# Notebook: Nanobody Variants Against Translation Initiation Factor 5A

The target was translation initiation factor 5A from Candidatus Heimdallarchaeota; the binder was a nanobody.

Target sequence: MSESDTKPVKASHCKPGTHIVYEGDVYLVKGIEKSKAGKHGHAKARIAVENIETGNKKSLVFPGDDKLKSPIINKSTAQVLSLGSDTIQLMDNESYETYDTLIPNYDEIGGKLASGDNVDIWMFMGKRIIKRKRGSE

Starting binder sequence: QVQLQESGGGLVQAGGSLRLSCAASGSSISGYQVGWYRQAPGKQRELVAVIRDSKTKYADSVKGRFTISRDNAKNTVYLQMDSLRPEDTAVYYCNALLLGEDLLDYWGQGTQVTVSS

The two are predicted to dock like this:
Amino acid sequence: MSESDTKPVKASHCKPGTHIVYEGDVYLVKGIEKSKAGKHGHAKARIAVENIETGNKKSLVFPGDDKLKSPIINKSTAQVLSLGSDTIQLMDNESYETYDTLIPNYDEIGGKLASGDNVDIWMFMGKRIIKRKRGSE
Amino acid sequence: QVQLQESGGGLVQAGGSLRLSCAASGSSISGYQVGWYRQAPGKQRELVAVIRDSKTKYADSVKGRFTISRDNAKNTVYLQMDSLRPEDTAVYYCNALLLGEDLLDYWGQGTQVTVSS
Repeated sequence: MSESDTKPVKASHCKPGTHIVYEGDVYLVKGIEKSKAGKHGHAKARIAVENIETGNKKSLVFPGDDKLKSPIINKSTAQVLSLGSDTIQLMDNESYETYDTLIPNYDEIGGKLASGDNVDIWMFMGKRIIKRKRGSE
Repeated sequence: QVQLQESGGGLVQAGGSLRLSCAASGSSISGYQVGWYRQAPGKQRELVAVIRDSKTKYADSVKGRFTISRDNAKNTVYLQMDSLRPEDTAVYYCNALLLGEDLLDYWGQGTQVTVSS
């Protein structure tokens, strides 16, 4: 398995909910507007996106036939083993592999974490991020 | 609706041994991931050992001294603790976790282990 698994996607096919790679970061597509400049112009796609790690929003414009990269996102669950000052140590529930992540924004994932809590993990492009504390509502 | 009850804790001198039991009732835990966690006063709860099917994992601090095992006929998981040290003093908790879309997570009330020097 390559460290940076992606698949191609045409810019014009980026529907809301599609993830794309732009300048090394992963973005969630929030919307798309397609247009054609003039009678003989090439189709363009204006894609509203949001960085899935930072929340930063951008409007990107590509030729409609452009091939963008979409990350392959693998999902898993993990247990919190310990909480450090800058990182959280986790253990994958299936493989028992241990790894560290940065401390997430607790409001965005559903609450503070303690050892033994379970979290949803997204894995992509050699990274792992905590998406949600399990059992939060 | 699984209920977990730990037992086997107590006072023991350094170098001694204890065997903790985590007895489950309500439902079989044979398909569950079962773990032991411990918490000393003023410290974070930490993993000690976990077992699911034939896979096990131990905290580095207990490798070679502690052994987790399962007896499905008795619906019970054990933690054999040998060569005990004062720093092993803690409340030990059993946790049973069933993986899936509706992750089910149960905890016991804990059993005290005190290791005197």

All structures and all shifts in binding described here were computed, and no measurement has confirmed them. Residues are numbered sequentially along each chain.

## Asp102Phe and Asp105Leu

For the binder in complex with the target, the Asp102Phe and Asp105Leu variant was predicted to be an affinity-reducing change, and the starting design stayed the incumbent. Both substitutions fell in CDR3, the binder's longest variable loop, and each replaced an acidic side chain with a nonpolar one. Neither the incumbent nor the variant could be placed on the target with any confidence, so no contacts could be compared and the cause stayed open.

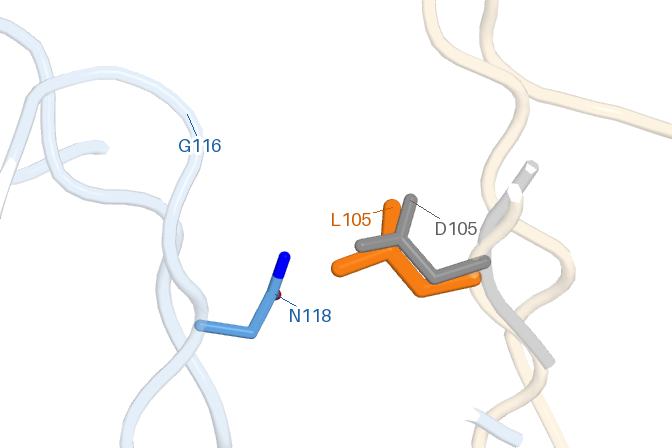
Close-up of Asp105Leu, with the old side chain in gray, the new one in orange and the target's Gly116 and Asn118 in blue. Throughout, dashed lines are the polar contacts of just the one model drawn; the description keeps to bonds found in a majority of the models.

## Ile51Arg and Thr56Pro

Predicted binding affinity following Ile51Arg and Thr56Pro turned out lower, and the incumbent was kept. These positions lie in CDR2. The first substitution exchanged a nonpolar side chain for a long, positively charged one; the second brought in a rigid proline. Here too the modelled complex was uncertain on both sides of the comparison, so the contacts could not say which substitution did the harm.

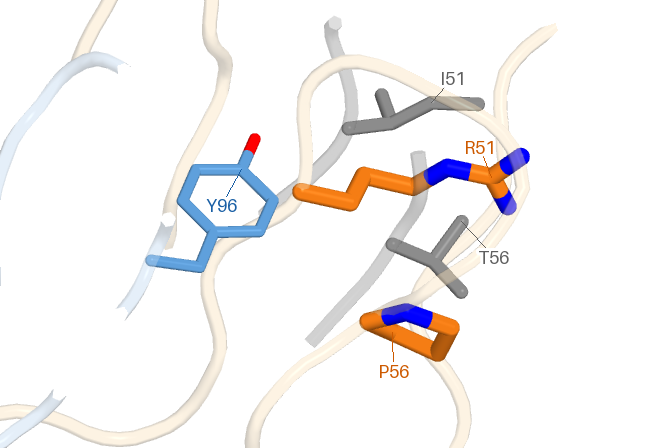
Close-up of Ile51Arg and Thr56Pro, with the target's Tyr96 drawn.

## Leu97Val and Asp105Ser

Looking at Leu97Val and Asp105Ser, the predicted binding verdict was favorable, and by a large margin; this variant became the incumbent. Both positions are in CDR3. The binder now had a readable pose, in which Val97 lightly met the target's Gln79 and Asn118, and Ser105 lightly met Asn118. Such slight contacts hardly account for so large a gain. One inference is that a small side chain suited position 105, since the bulkier Leu105 had not helped there, but the two substitutions were never separated.

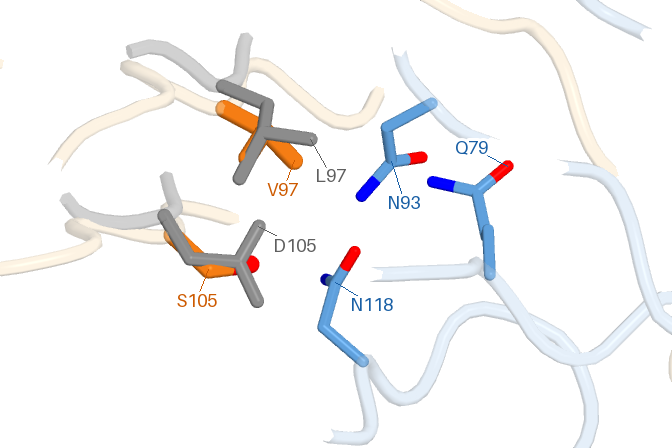
Close-up of Leu97Val and Asp105Ser, with the target's Gln79, Asn93 and Asn118 drawn.

## Val97Ala and Glu101Tyr

The Val97Ala and Glu101Tyr variant showed much reduced predicted binding to the target, so the incumbent stood. In the incumbent, Val97 grazed Gln79 and Asn118, while the backbone of Glu101 hydrogen-bonded to Arg134, in a loop of the target. The variant lost its confident placement, leaving no new contacts to read. Glu101Tyr also removed a negative charge close to the positively charged Arg134, which may have contributed.

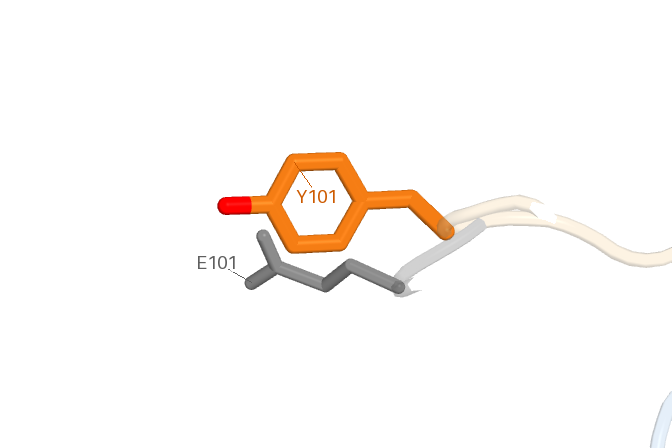
Close-up of Glu101Tyr, where no target residue is close enough to be drawn.

## Gly100Ala and Leu103Lys

For the binder in complex with the target, the Gly100Ala and Leu103Lys variant was predicted to be a strongly affinity-reducing change, and it was not carried forward. Both residues belong to CDR3. Gly100 had come lightly against the target's Arg134, and Leu103 had rested its nonpolar side chain on Asn118 and Arg134. No dependable pose remained after the substitutions. A likely contributor was the lysine, which would put a second positive charge beside Arg134.

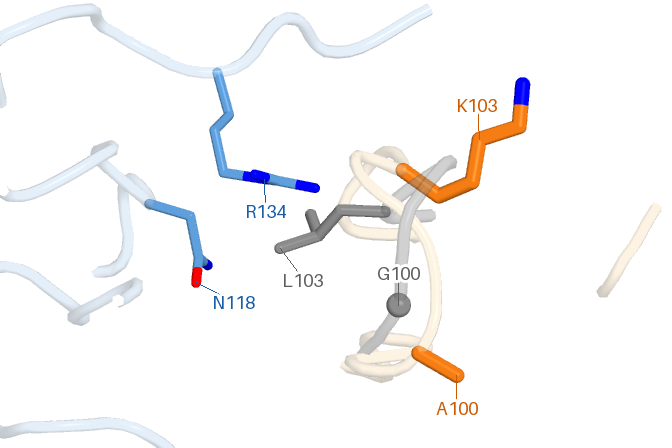
Close-up of Leu103Lys and Gly100Ala, with the target's Asn118 and Arg134 drawn.

## Ile51His, Asn95Glu, Leu99Val and Ser105Gln

Predicted binding affinity following Ile51His, Asn95Glu, Leu99Val and Ser105Gln turned out far lower, and the incumbent remained. Before the change, Ile51 in CDR2 lightly touched Tyr96. In CDR3, Asn95 brushed Gln79 and Gly116, Leu99 packed against Asn93, and Ser105 brushed Asn118. None of these contacts could be traced in the variant, whose pose was unreliable. The shorter Val99 may have lost some of the packing on Asn93, but with four substitutions made together, none can be singled out.

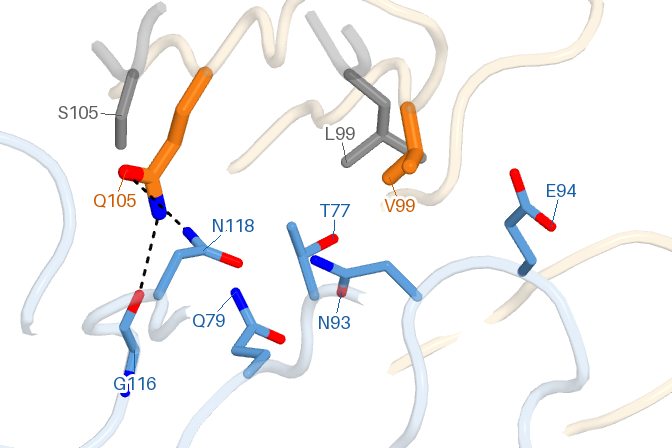
Close-up of Leu99Val and Ser105Gln, with the target's Thr77, Gln79, Asn93, Glu94, Gly116 and Asn118 drawn.

## Thr56Asn and Leu103Pro

Looking at Thr56Asn and Leu103Pro, the predicted binding verdict was strongly unfavorable, and the incumbent was retained. Thr56, in CDR2, had made only slight contact with Tyr96. Leu103, in CDR3, had packed on Asn118 and Arg134. The variant had no trustworthy pose. Proline is smaller and more rigid than leucine, so it probably filled the space beside those two target residues less well, though Thr56Asn may also have played a part.

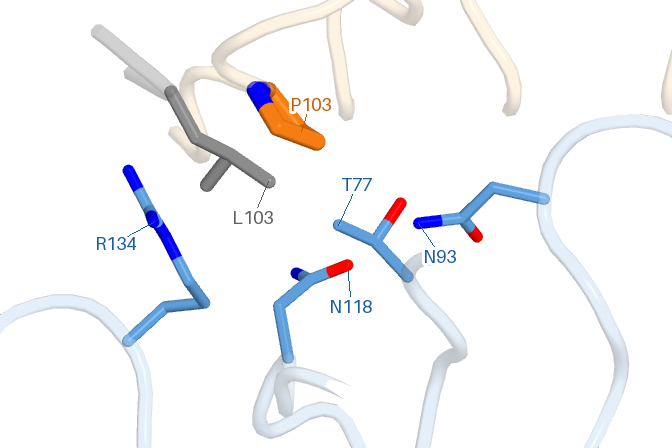
Close-up of Leu103Pro, with the target's Thr77, Asn93, Asn118 and Arg134 drawn.

## Arg52His and Leu103Met

The Arg52His and Leu103Met variant showed essentially unchanged predicted binding to the target, and the incumbent was kept. In CDR2, the Arg52 side chain had hydrogen-bonded to the backbone of Asn93 and Glu94, and its own backbone had bonded to Tyr96. His52 kept only light contact with Asn93 and Tyr96, and binder residue Gln33 stopped packing on Tyr96. Met103, however, still covered Asn118 and Arg134 and reached Thr77 as well. Methionine is nonpolar and close to leucine in size, which may be why it was tolerated.

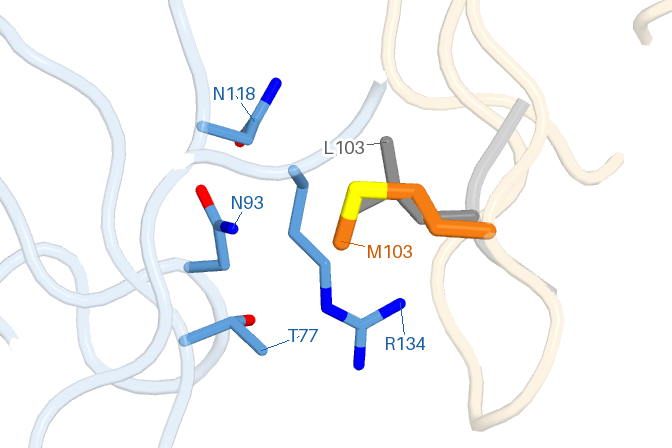
Close-up of Leu103Met, with the target's Thr77, Asn93, Asn118 and Arg134 drawn.

## Val50Phe and Asn95Tyr

For the binder in complex with the target, the Val50Phe and Asn95Tyr variant was predicted to be an affinity-enhancing change, and it became the new incumbent. In CDR2, Val50 had packed on Met91 and Tyr96; Phe50 packed on Gln79 and Tyr96. In CDR3, the light touch of Asn95 gave way to Tyr95, which packed on Gln79 and Gly116 and hydrogen-bonded to Asn118 and the backbone of Gly116. The binder's framework residues Tyr37 and Gln44 gained contacts with the target's strands, while Arg52 lost its hydrogen bonds to Asn93 and Tyr96. The larger, partly polar Tyr95 plausibly helped by reaching more of the target.

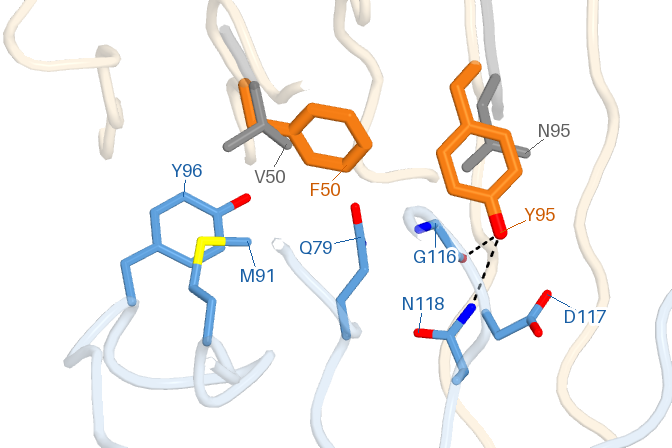
Close-up of Asn95Tyr and Val50Phe, with the target's Gln79, Met91, Tyr96, Gly116, Asp117 and Asn118 drawn.

## Glu101Pro and Asp102Asn

Predicted binding affinity following Glu101Pro and Asp102Asn turned out lower, so the incumbent stayed in place. The backbone hydrogen bond from Glu101 to Arg134 disappeared, leaving Pro101 in slight contact with that residue. Asn102 touched Arg134 as lightly as Asp102 had. Arg52 regained a hydrogen bond to the backbone of Asn93, evidently without compensating. Together the substitutions removed two negative charges near the positive Arg134, a probable disadvantage.

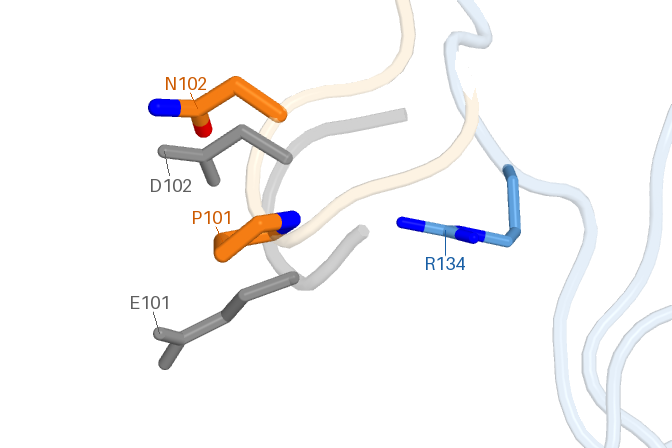
Close-up of Glu101Pro and Asp102Asn, with the target's Arg134 drawn.

## Phe50Tyr, Tyr95His, Gly100Leu and Ser105Phe

Looking at Phe50Tyr, Tyr95His, Gly100Leu and Ser105Phe, the predicted binding verdict was strongly unfavorable, and the incumbent was retained. Tyr50 gained a hydrogen bond to Gln79 and packed on Met91, but no longer on Tyr96. His95 kept its bond to the Gly116 backbone while losing the one to Asn118 and the packing on Gln79. Leu100 lacked the backbone hydrogen bond that Gly100 had made to Arg134. Phe105 packed on Arg134, Gly135 and Ser136, where Ser105 had only brushed Ser136 and Glu137. Gln33 also lost its hydrogen bonds to Asn93 and Tyr96. The added bulk at position 105 evidently did not make up for these losses, whose separate weights are unknown.

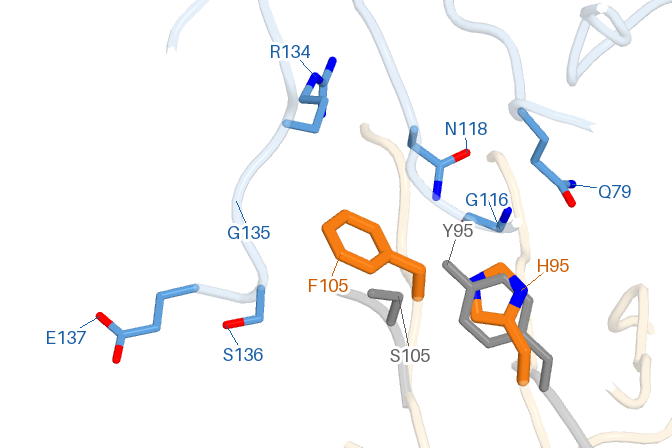
Close-up of Tyr95His and Ser105Phe, with the target's Gln79, Gly116, Asn118, Arg134, Gly135, Ser136 and Glu137 drawn.

## Leu99Tyr and Leu103Arg

The Leu99Tyr and Leu103Arg variant showed much reduced predicted binding to the target, and the incumbent was kept. Leu99 had packed on Asn93, and Leu103 on Asn118 and Arg134. Neither replacement could be placed with confidence. Arg103 would bring a positive charge towards Arg134, so repulsion between like charges is a reasonable inference, although Leu99Tyr was not tested apart from it.

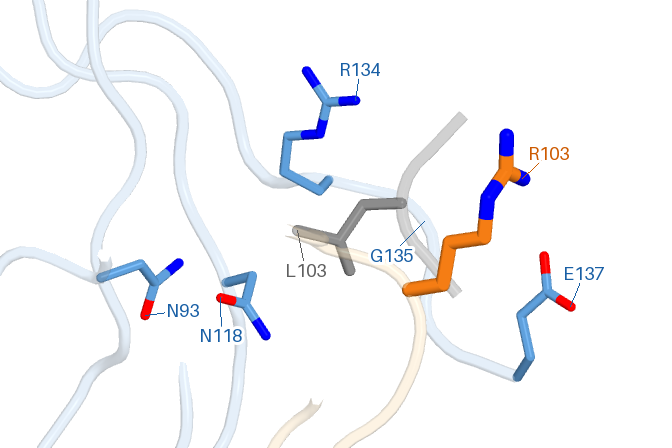
Close-up of Leu103Arg, with the target's Asn93, Asn118, Arg134, Gly135 and Glu137 drawn.

## Gln33Arg, Ile51Phe, Gly100Arg and Leu103Pro

For the binder in complex with the target, the Gln33Arg, Ile51Phe, Gly100Arg and Leu103Pro variant was predicted to be a strongly affinity-reducing change, and it was set aside. In the incumbent, Gln33 of CDR1 hydrogen-bonded to Asn93 and Tyr96 and packed on Tyr96. Ile51 touched Tyr96 lightly, the Gly100 backbone bonded to Arg134, and Leu103 packed on Asn118 and Arg134. The variant's own pose was too uncertain to show what replaced them. Losing the nonpolar Leu103 may have hurt, but the four substitutions cannot be untangled.

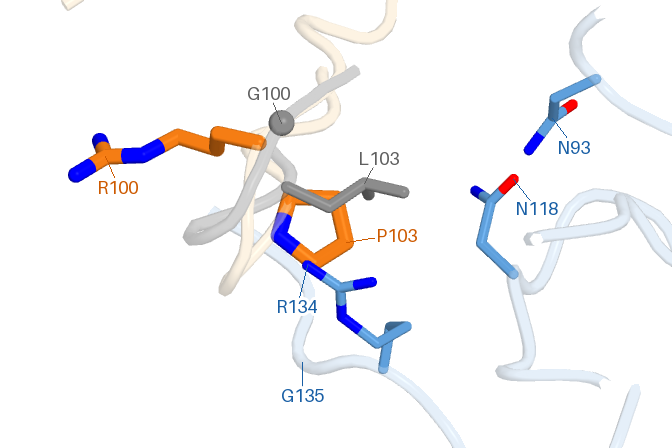
Close-up of Leu103Pro and Gly100Arg, with the variant laid onto the earlier design's pose and the target's Asn93, Asn118, Arg134 and Gly135 drawn.

## Gln33Leu, Phe50Val, Tyr95Asn and Leu104Ser

Predicted binding affinity following Gln33Leu, Phe50Val, Tyr95Asn and Leu104Ser turned out higher, and this variant became the incumbent. Leu33 gave up the hydrogen bonds of Gln33 but packed on both Asn93 and Tyr96. Val50 packed on Met91 and Tyr96, while Asn95 kept only a light touch on Gln79. Tyr37 lost several contacts; in exchange, the backbones of Arg52 and Lys55 hydrogen-bonded to Tyr96, and the Lys55 side chain bonded to the backbone of Ser95. Position 104 made no steady contact before or after. Nonpolar packing by Leu33 against the aromatic Tyr96 may have helped, but no single substitution can take the credit.

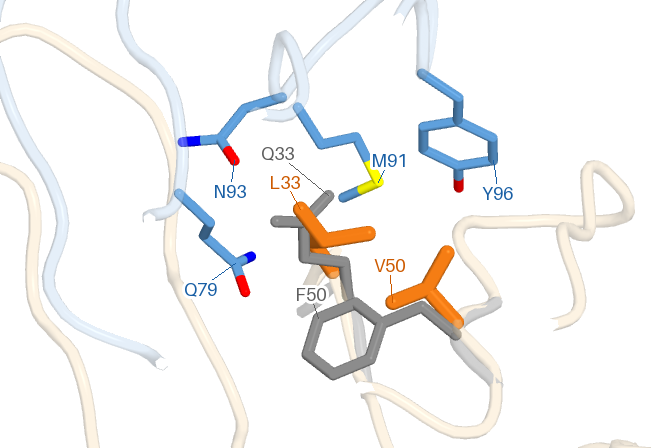
Close-up of Gln33Leu and Phe50Val, with the target's Gln79, Met91, Asn93 and Tyr96 drawn.

## Leu33Val and Asp102Glu

Looking at Leu33Val and Asp102Glu, the predicted binding verdict was strongly unfavorable, and the incumbent held. Leu33 had packed on Asn93 and Tyr96; Val33 only skimmed them, along with Gln79. Glu102 touched Arg134 as lightly as Asp102 had. Elsewhere, Lys55 lost hydrogen bonds to Tyr96 and the Glu94 backbone, and Leu103 no longer packed on Arg134. Tyr37, Lys57 and Leu99 each gained a contact. The shorter valine probably covered less of the target's surface.

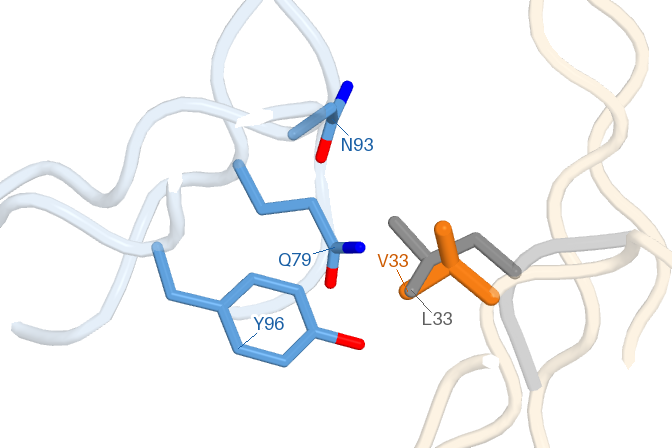
Close-up of Leu33Val, with the target's Gln79, Asn93 and Tyr96 drawn.

## The Final Design

The best design overall was the variant that introduced Leu33 and Ser104, predicted to bind far better than the starting design.

Final binder sequence: QVQLQESGGGLVQAGGSLRLSCAASGSSISGYLVGWYRQAPGKQRELVAVIRDSKTKYADSVKGRFTISRDNAKNTVYLQMDSLRPEDTAVYYCNAVLLGEDLSSYWGQGTQVTVSS

It differed from the start by Gln33Leu, Leu97Val, Leu104Ser and Asp105Ser; positions 50 and 95 had returned to their original Val and Asn. Its modelled interface was confident. Besides the contacts already described, Arg52 formed a salt bridge with Glu94, and the framework contributed through Tyr37, Gln44, Arg45, Leu47 and Trp107.

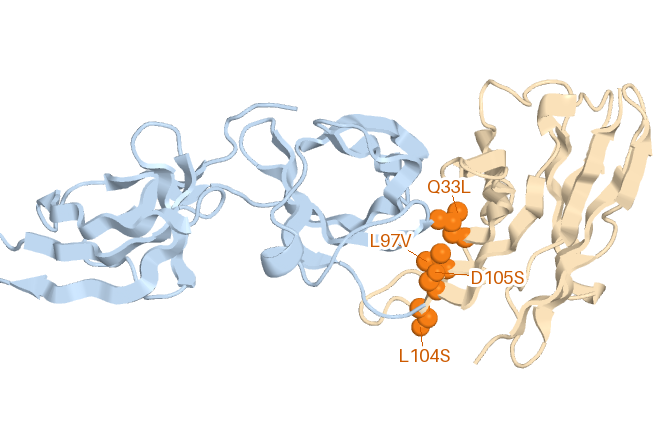
The whole final complex, with the target in pale blue, the binder in pale orange and the side chains that differ from the start as orange spheres.

## What This Target Wants From a Binder

The predictions favored a nonpolar side chain at position 103, resting on Asn118 and Arg134. Leucine served there and methionine was tolerated, whereas every variant with lysine, arginine or proline did much worse, always alongside other substitutions. At position 33, leucine packing on Asn93 and Tyr96 looked best, and the shorter valine came with a large loss.

In CDR2, position 50 accepted valine or phenylalanine against Tyr96, depending on its partners. Arg52 and Lys55 supplied polar contacts around Asn93 to Tyr96, though Arg52His, paired with Leu103Met, cost little.

Near Arg134, the predictions favored keeping Gly100 and the acidic Glu101 and Asp102, and avoiding added positive charge. Replacing Gly100 always accompanied a large loss, but never on its own. At position 105, small serine was the best choice seen, with leucine, glutamine and phenylalanine all appearing in weaker variants. Asn95 and Tyr95 both occurred in successful designs, so that position depended on its surroundings. Since most substitutions were made in groups, these preferences are best treated as starting points for single-substitution tests.